Side-chain replacements in a minibinder for gamma-glutamylcyclotransferase

The target is gamma-glutamylcyclotransferase from Fodinibius, or possibly one domain of it.

Target sequence: MLYFAYGSNMCSKRLKKRVPSMVTVTIAALPGHQLAFNKVGSDGSAKCNLASSEDFITYGVIFQIDDIQKSTLDRIEGKGYKNVRIDVETHAGVFDVFTYRAKESYIDDTLSPYNWYKSLVVAGAKEHDLPAHYIKSIQEINSIPDTETKRAQAHLQLL

Starting binder sequence: MLTAEEQLEEFRRRGRAIRRFQRRRSGSSGSYETVALFFRHLLRDMRRTLRRLERRGEREAARRLKRLLRRYEEERERYRREAERRRR

All structures are models, and the outcomes rest on predicted interface scores, not on measured affinities.

The first round makes A17E in the binder's first helix and H41Q in its second. A17 only grazes target A92 and G93, while H41 rests against target I27 and H91. The pair is predicted to stabilize the complex and becomes the baseline. Q41 keeps the histidine's partners, and E17 settles against A92 and G93. Its longer reach may explain the gain, although neither replacement is tested alone.

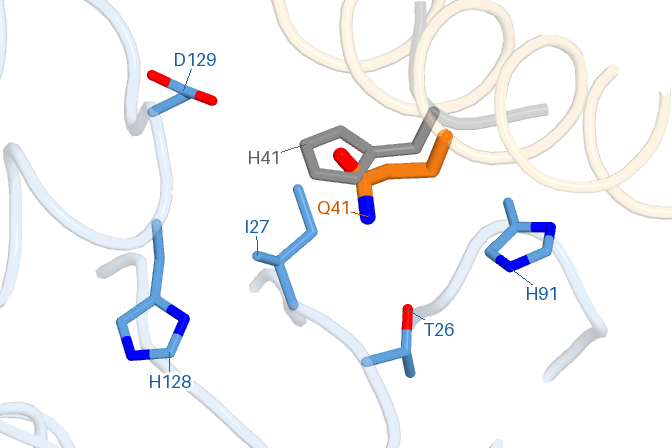
H41Q is shown near target I27 and H91, with the old side chain gray, the new one orange and target residues blue. In every panel, a dashed line is a polar contact in that particular model; some don't hold up in repeat predictions, and the text doesn't count them.

Round two introduces G30A, S31V and E33D early in the second helix. G30 and S31 skim target I57, G30 also brushes Y59, and E33 meets target P131 and hydrogen-bonds to H133. The modelled interaction gets stronger, and all three are carried forward. A30 now lies against I57, and its backbone hydrogen-bonds to Y59, while V31 and D33 make only glancing contact. Alanine favors a helix more than glycine does and may seat this end better, but the credit belongs to the set.

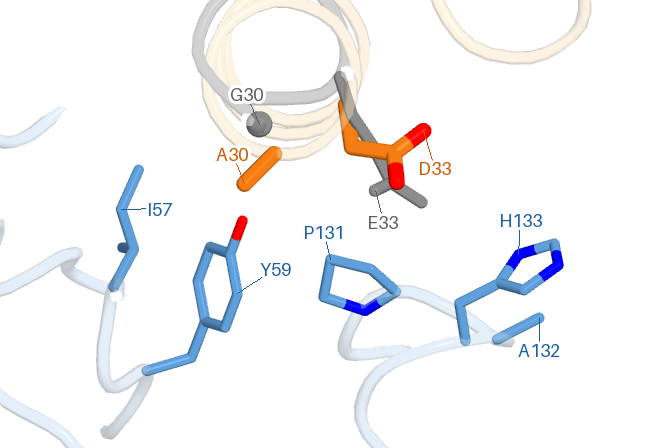
E33D and G30A appear with target I57, Y59, P131 and H133.

Round three pairs R14S with R87H. R14 hydrogen-bonds to target H91 and touches A92, and R87, in the binder's tail, leans on target H133 and hydrogen-bonds to it. The score is essentially level, so the baseline stays. H87 reproduces the arginine's contacts, whereas S14 hardly reaches the target, suggesting that the R14 hydrogen bond is dispensable.

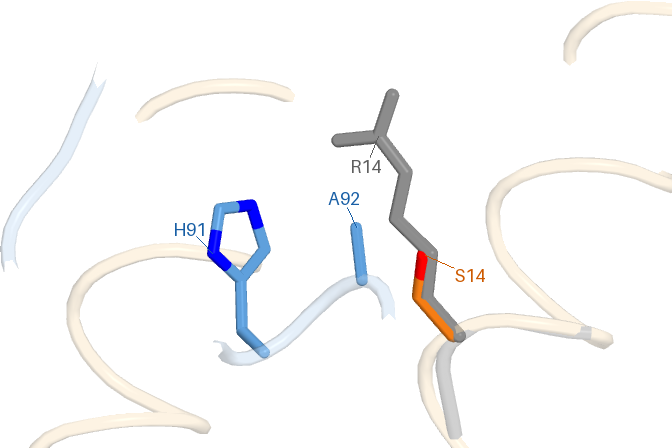
R14S is drawn beside target H91 and A92.

In round four, R87H at target H133 is combined with T49G, at a second-helix position lacking any lasting target contact. Predicted binding is about unchanged, and neither is kept. H87 again bonds to H133, and G49 remains outside the interface, which probably explains the indifference.

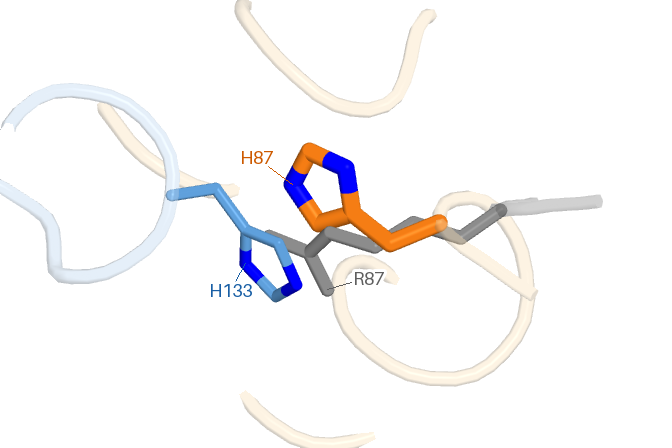
R87H is shown with target H133.

Round five makes Q41Y, R44N and R87S. Q41 touches target I27 and H91, R44 forms a salt bridge with target D129, and R87 bonds to H133. The variant is inferior by the score. Y41 keeps its neighbors and adds a hydrogen bond to the backbone of target H128, but N44 and S87 fall out of contact. Either the combined loss of the arginines or the bulk of tyrosine could be responsible.

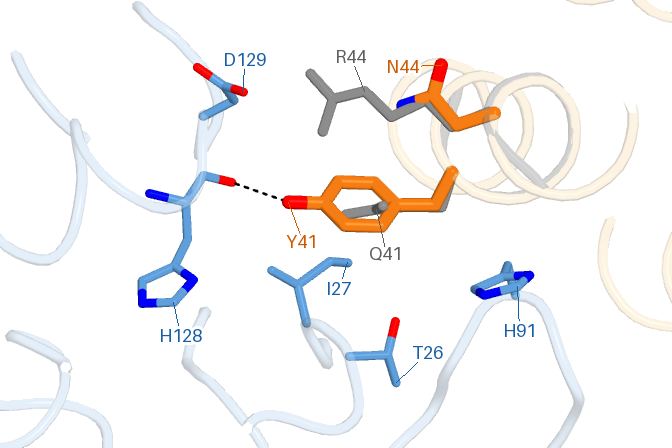
Q41Y and R44N appear among target I27, H91, H128 and D129.

Round six tries D33E and L37Y. D33 brushes target Y59 and P131, and L37 sits in the middle of the second helix against target I27, Y59 and P131. The pair is predicted to diminish binding. E33 reaches target H133, and Y37 hydrogen-bonds to the backbone of H128 and D129 but leaves Y59. Binder A30 also loses its bond to Y59, so the larger ring may shift the helix.

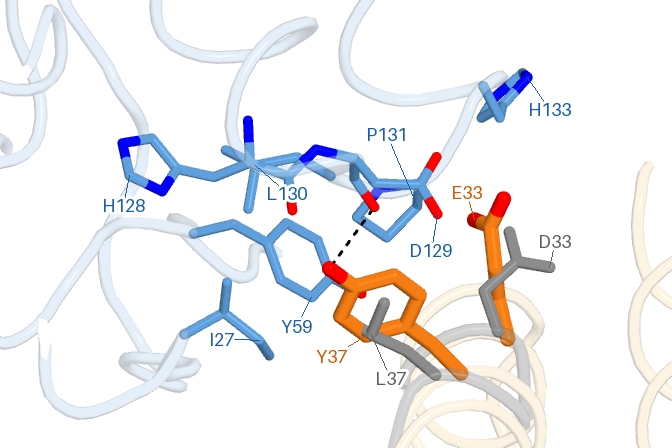
L37Y and D33E are shown with target I27, Y59, D129, P131 and H133.

Round seven combines R14S with R44K, replacing the arginines that bond to target H91 and D129. The modelled interaction is about as strong as before, and the baseline stands. S14 makes only faint contact, and K44, despite its positive charge, forms no persistent bridge. That salt bridge therefore seems inessential, perhaps because water competes well for surface charges.

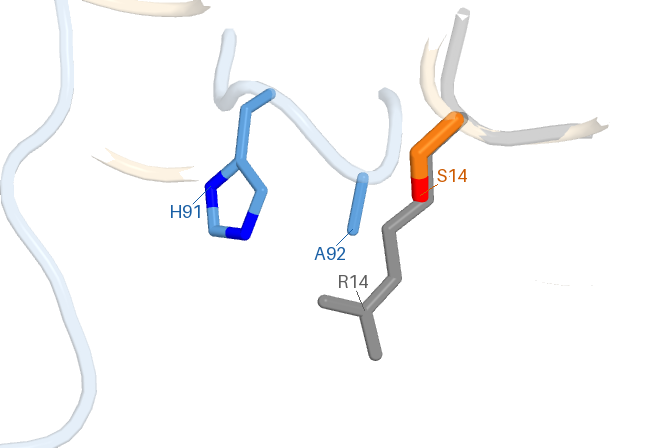
R14S is pictured next to target H91 and A92.

Round eight makes F38E and R44Q. Binder F38 covers target I27, A29, E89, T90 and H91, while R44 pairs with D129. The replacements are predicted to destabilize the complex severely. The binder can no longer be placed reliably, so new contacts cannot be read. Since round seven tolerates losing the salt bridge, F38E is the likelier cause, putting a negative charge on a partly nonpolar patch beside E89.

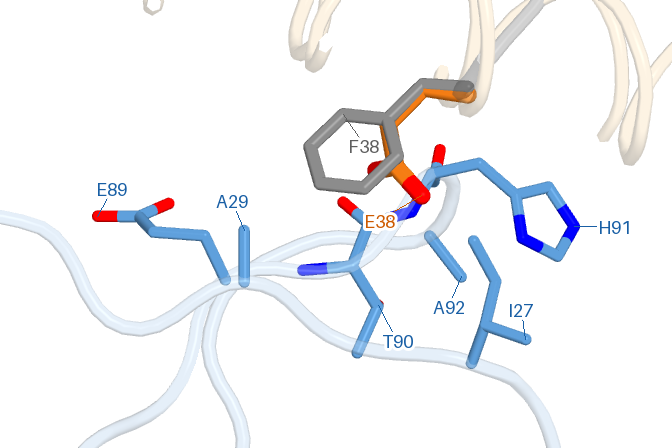
F38E is overlaid on the baseline pose, with target I27, A29, E89, T90 and H91.

Round nine introduces R14L, F21E and R25L. R14 contacts target H91 and A92, F21 in the first helix lies against target P31 and E89, and R25 in the following loop forms a salt bridge with E89. The modelled interaction gets much weaker. L14 retains only A92, L25 scarcely reaches the target, and E21 brings its carboxylate close to that of E89. Trading attraction for repulsion there plausibly accounts for much of the loss.

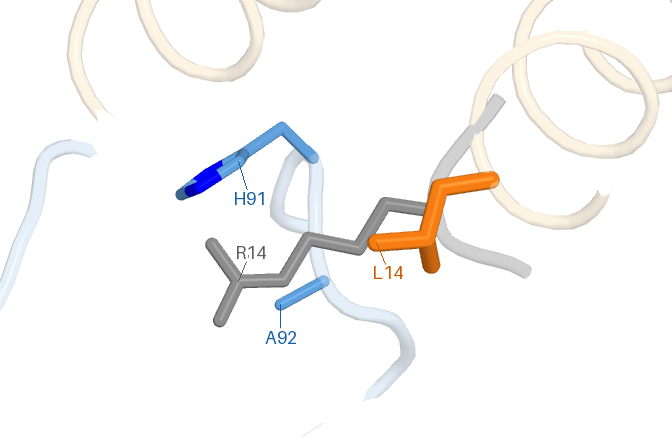
R14L is drawn with target H91 and A92.

Round ten makes D33M and Q41H, where D33 grazes target Y59 and P131 and Q41 meets I27 and H91. This design is inferior by the score. M33 rests on target P131 and H133, and H41 keeps the glutamine's partners, but binder R14, L42 and D45 all lose their contacts with target H91. The histidine may disturb that neighborhood, which would fit round one, though M33 cannot be excluded.

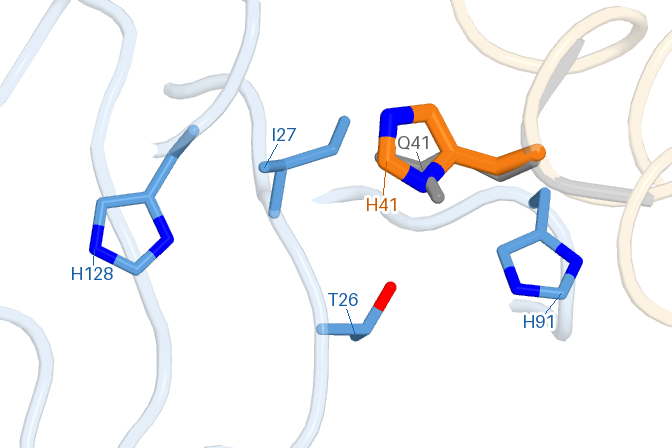
Q41H appears with target T26, I27, H91 and H128.

Round eleven pairs L37K with R44T, replacing the leucine on target I27, Y59 and P131 and the arginine at D129. The pair is predicted to diminish binding sharply. No trustworthy arrangement of the complex emerges. The likelier culprit is lysine, whose charge would be costly to bury among nonpolar side chains.

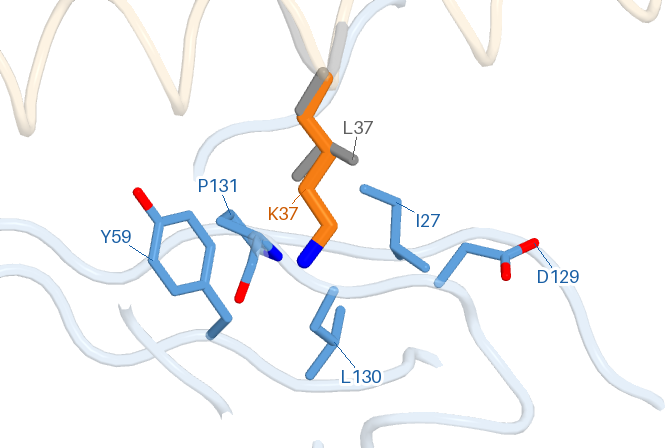
L37K is superimposed on the baseline pose near target I27, Y59 and P131.

Round twelve makes R13L, T34F and F38T. R13 hydrogen-bonds to the backbone of target A92, T34 touches and hydrogen-bonds to target Y59, and F38 spans the patch from I27 to H91. The variant is far inferior by the score. Its binding position is uncertain, and the blame cannot be divided: two hydrogen-bonding groups disappear, and threonine is probably too small to stand in for the ring at 38.

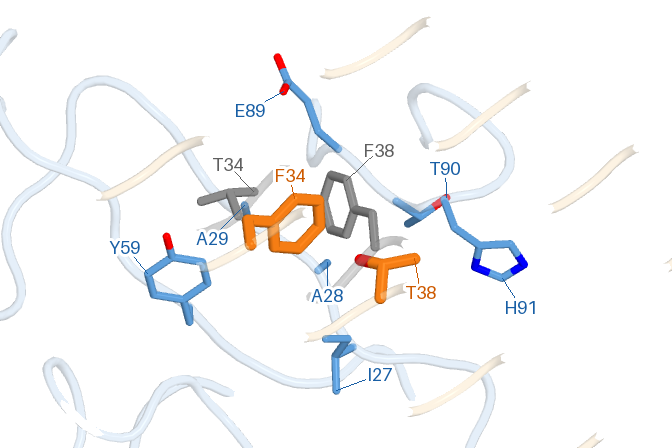
T34F and F38T are shown with target I27, A29, Y59, E89 and H91.

Round thirteen tests I18L and L37W. I18, in the first helix, rests on target H91, and L37 lies against target I27, Y59 and P131. The modelled interaction weakens greatly. L18 largely withdraws from H91, while W37 extends to target A28 and L130 and bonds to the backbone of D129. Binder E17, R40 and L42 each lose contact elsewhere, so tryptophan may wedge the helices out of place, with I18L possibly adding to the loss.

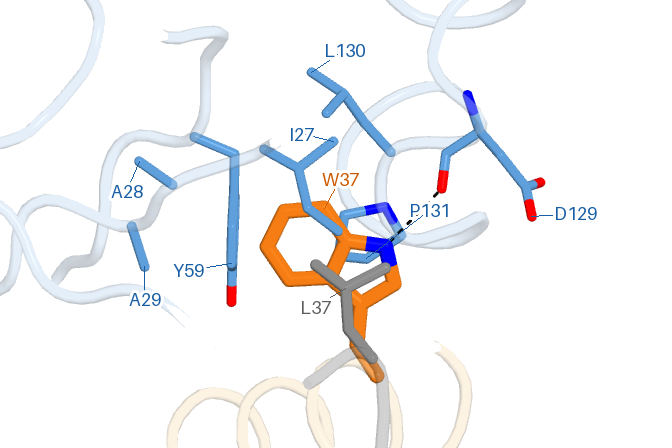
L37W is drawn among target I27, A28, Y59, D129, L130 and P131.

Round fourteen introduces T34I and F38L, at the threonine bonded to target Y59 and the ring covering I27, A29 and E89 to H91. They are predicted to destabilize the complex greatly. The model finds no dependable placement. Isoleucine lacks the hydroxyl and leucine lacks the broad flat face, and either loss could matter.

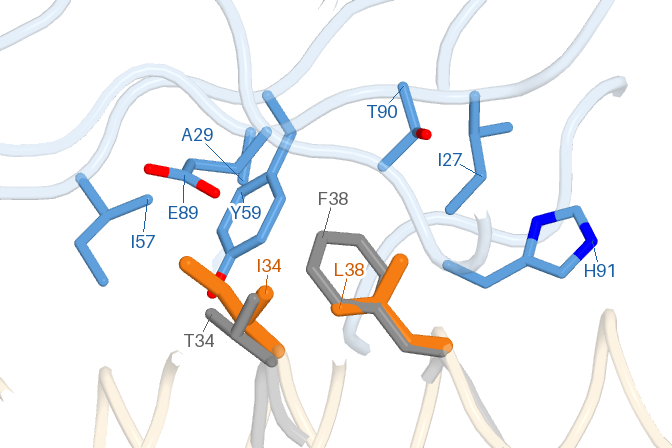
F38L and T34I are laid over the baseline pose, with target I27, A29, Y59 and H91.

Round fifteen combines R14S, Q41A and R87H, whose original residues contact target H91 and A92, I27 and H91, and H133, respectively. Predicted binding holds roughly steady, and the baseline is retained. S14 touches H91, H87 bonds to H133, and even the small A41 reaches I27 and H91. The glutamine amide thus appears unnecessary.

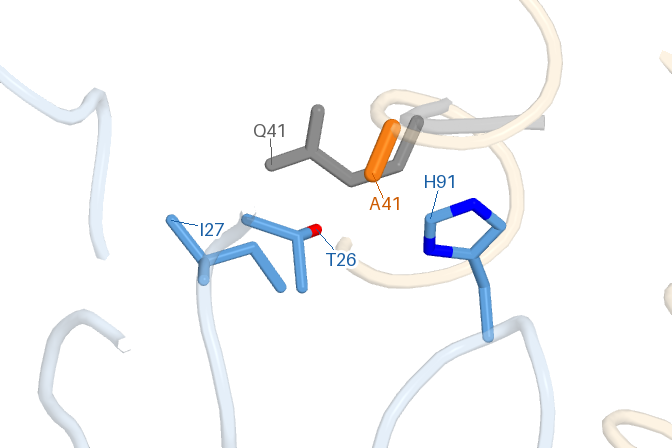
Q41A is shown beside target T26, I27 and H91.

Round sixteen makes R14L and F38I. R14 contacts target H91 and A92, and F38 reaches from target I27 and A29 across to E89, T90 and H91. The design is inferior by the score. L14 keeps only A92, I38 loses I27 and A29, and several first-helix contacts vanish. As serine is tolerated at 14, incomplete coverage by isoleucine is the more likely explanation.

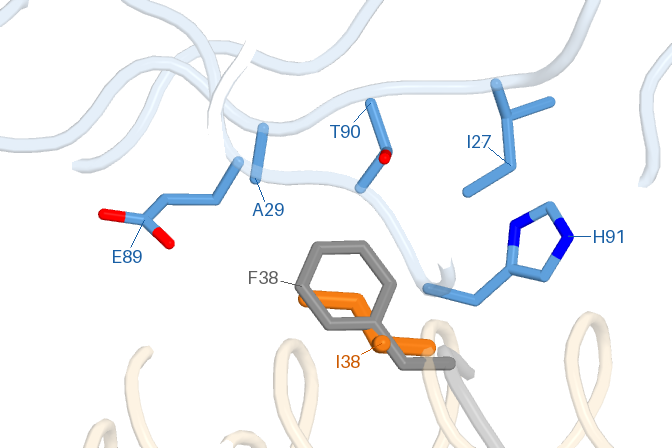
F38I appears with target I27, A29, E89, T90 and H91.

Round seventeen tries D33E, L42E and R87A. D33 skims target Y59 and P131, L42 in the second helix touches target H91, and R87 bonds to H133. The score hardly moves, and none is adopted. E42 retreats from H91 and A87 leaves the interface, while E33 hydrogen-bonds to H133, perhaps compensating. This tolerance of E33 points to L37Y as the main liability in round six.

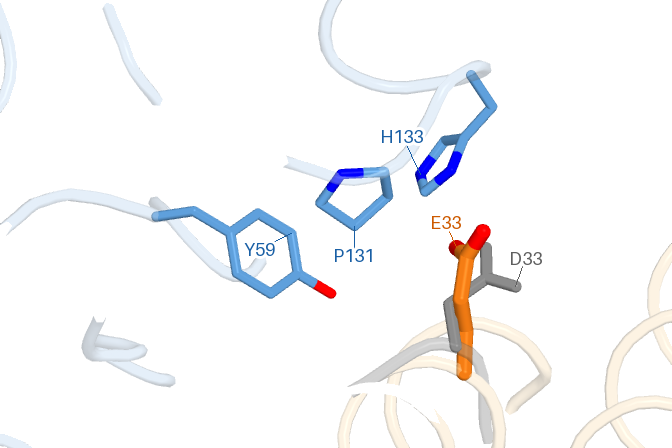
D33E is drawn with target Y59, P131 and H133.

Round eighteen pairs R13E with F38H, replacing the arginine bonded to the backbone of target A92 and the ring spanning I27 to H91. The modelled interaction becomes far weaker. E13, unable to donate that hydrogen bond, disengages, and H38 keeps only target T90 and H91. A smaller, more polar ring seems a poor match for the patch, although both replacements may contribute.

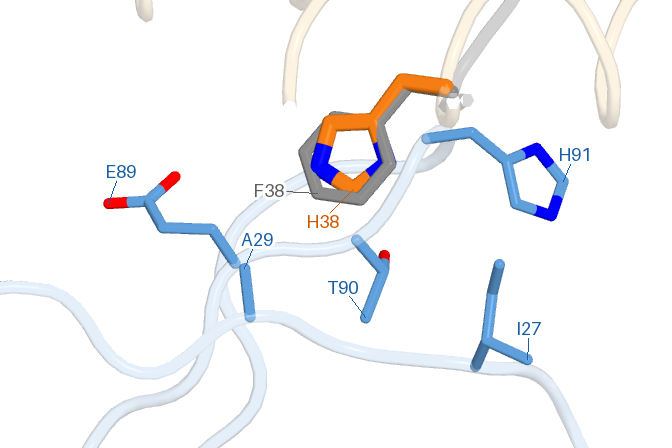
F38H is shown with target I27, A29, E89, T90 and H91.

The best design overall is the baseline from round two, carrying A17E, G30A, S31V, E33D and H41Q. It is far superior to the start by the score, and its interface is predicted with confidence.

Final binder sequence: MLTAEEQLEEFRRRGREIRRFQRRRSGSSAVYDTVALFFRQLLRDMRRTLRRLERRGEREAARRLKRLLRRYEEERERYRREAERRRR

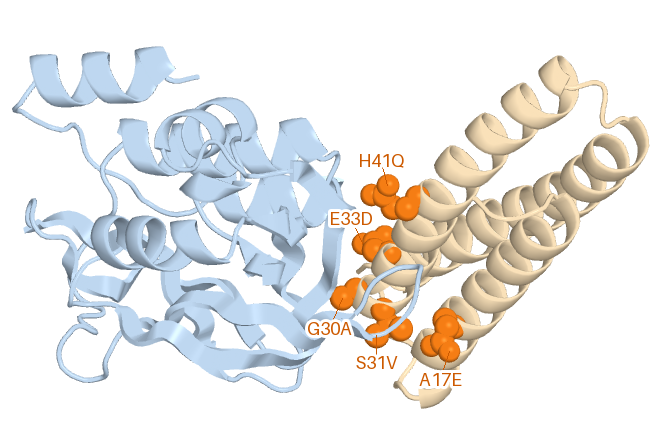
The whole final complex is shown with the target pale blue, the binder pale orange and side chains that differ from the start as orange spheres.

The predictions favor a nonpolar core on the binder's second helix, with phenylalanine at 38 covering target I27, A29 and E89 to H91, and leucine at 37 fitted against I27, Y59 and P131. Every variant altering either position fares worse, though always alongside other replacements. With less certainty, they favor keeping the hydroxyl of T34 at target Y59, the R13 bond to the backbone of A92, I18 against H91, and F21 and the positive R25 beside E89.

Around this core, the favored design has glutamate at 17, alanine at 30, valine at 31, aspartate at 33 and glutamine at 41, although glutamate at 33 and alanine at 41 appear acceptable. Positions 14, 42, 44, 49 and 87 each accept at least one replacement with little predicted effect. The features to avoid are charge at 37 or 38, bulky rings at 37, smaller side chains at 38, a negative charge near target E89 and possibly rings at 41. For this target, additional contacts do not appear to make up for a poorer fit in the core.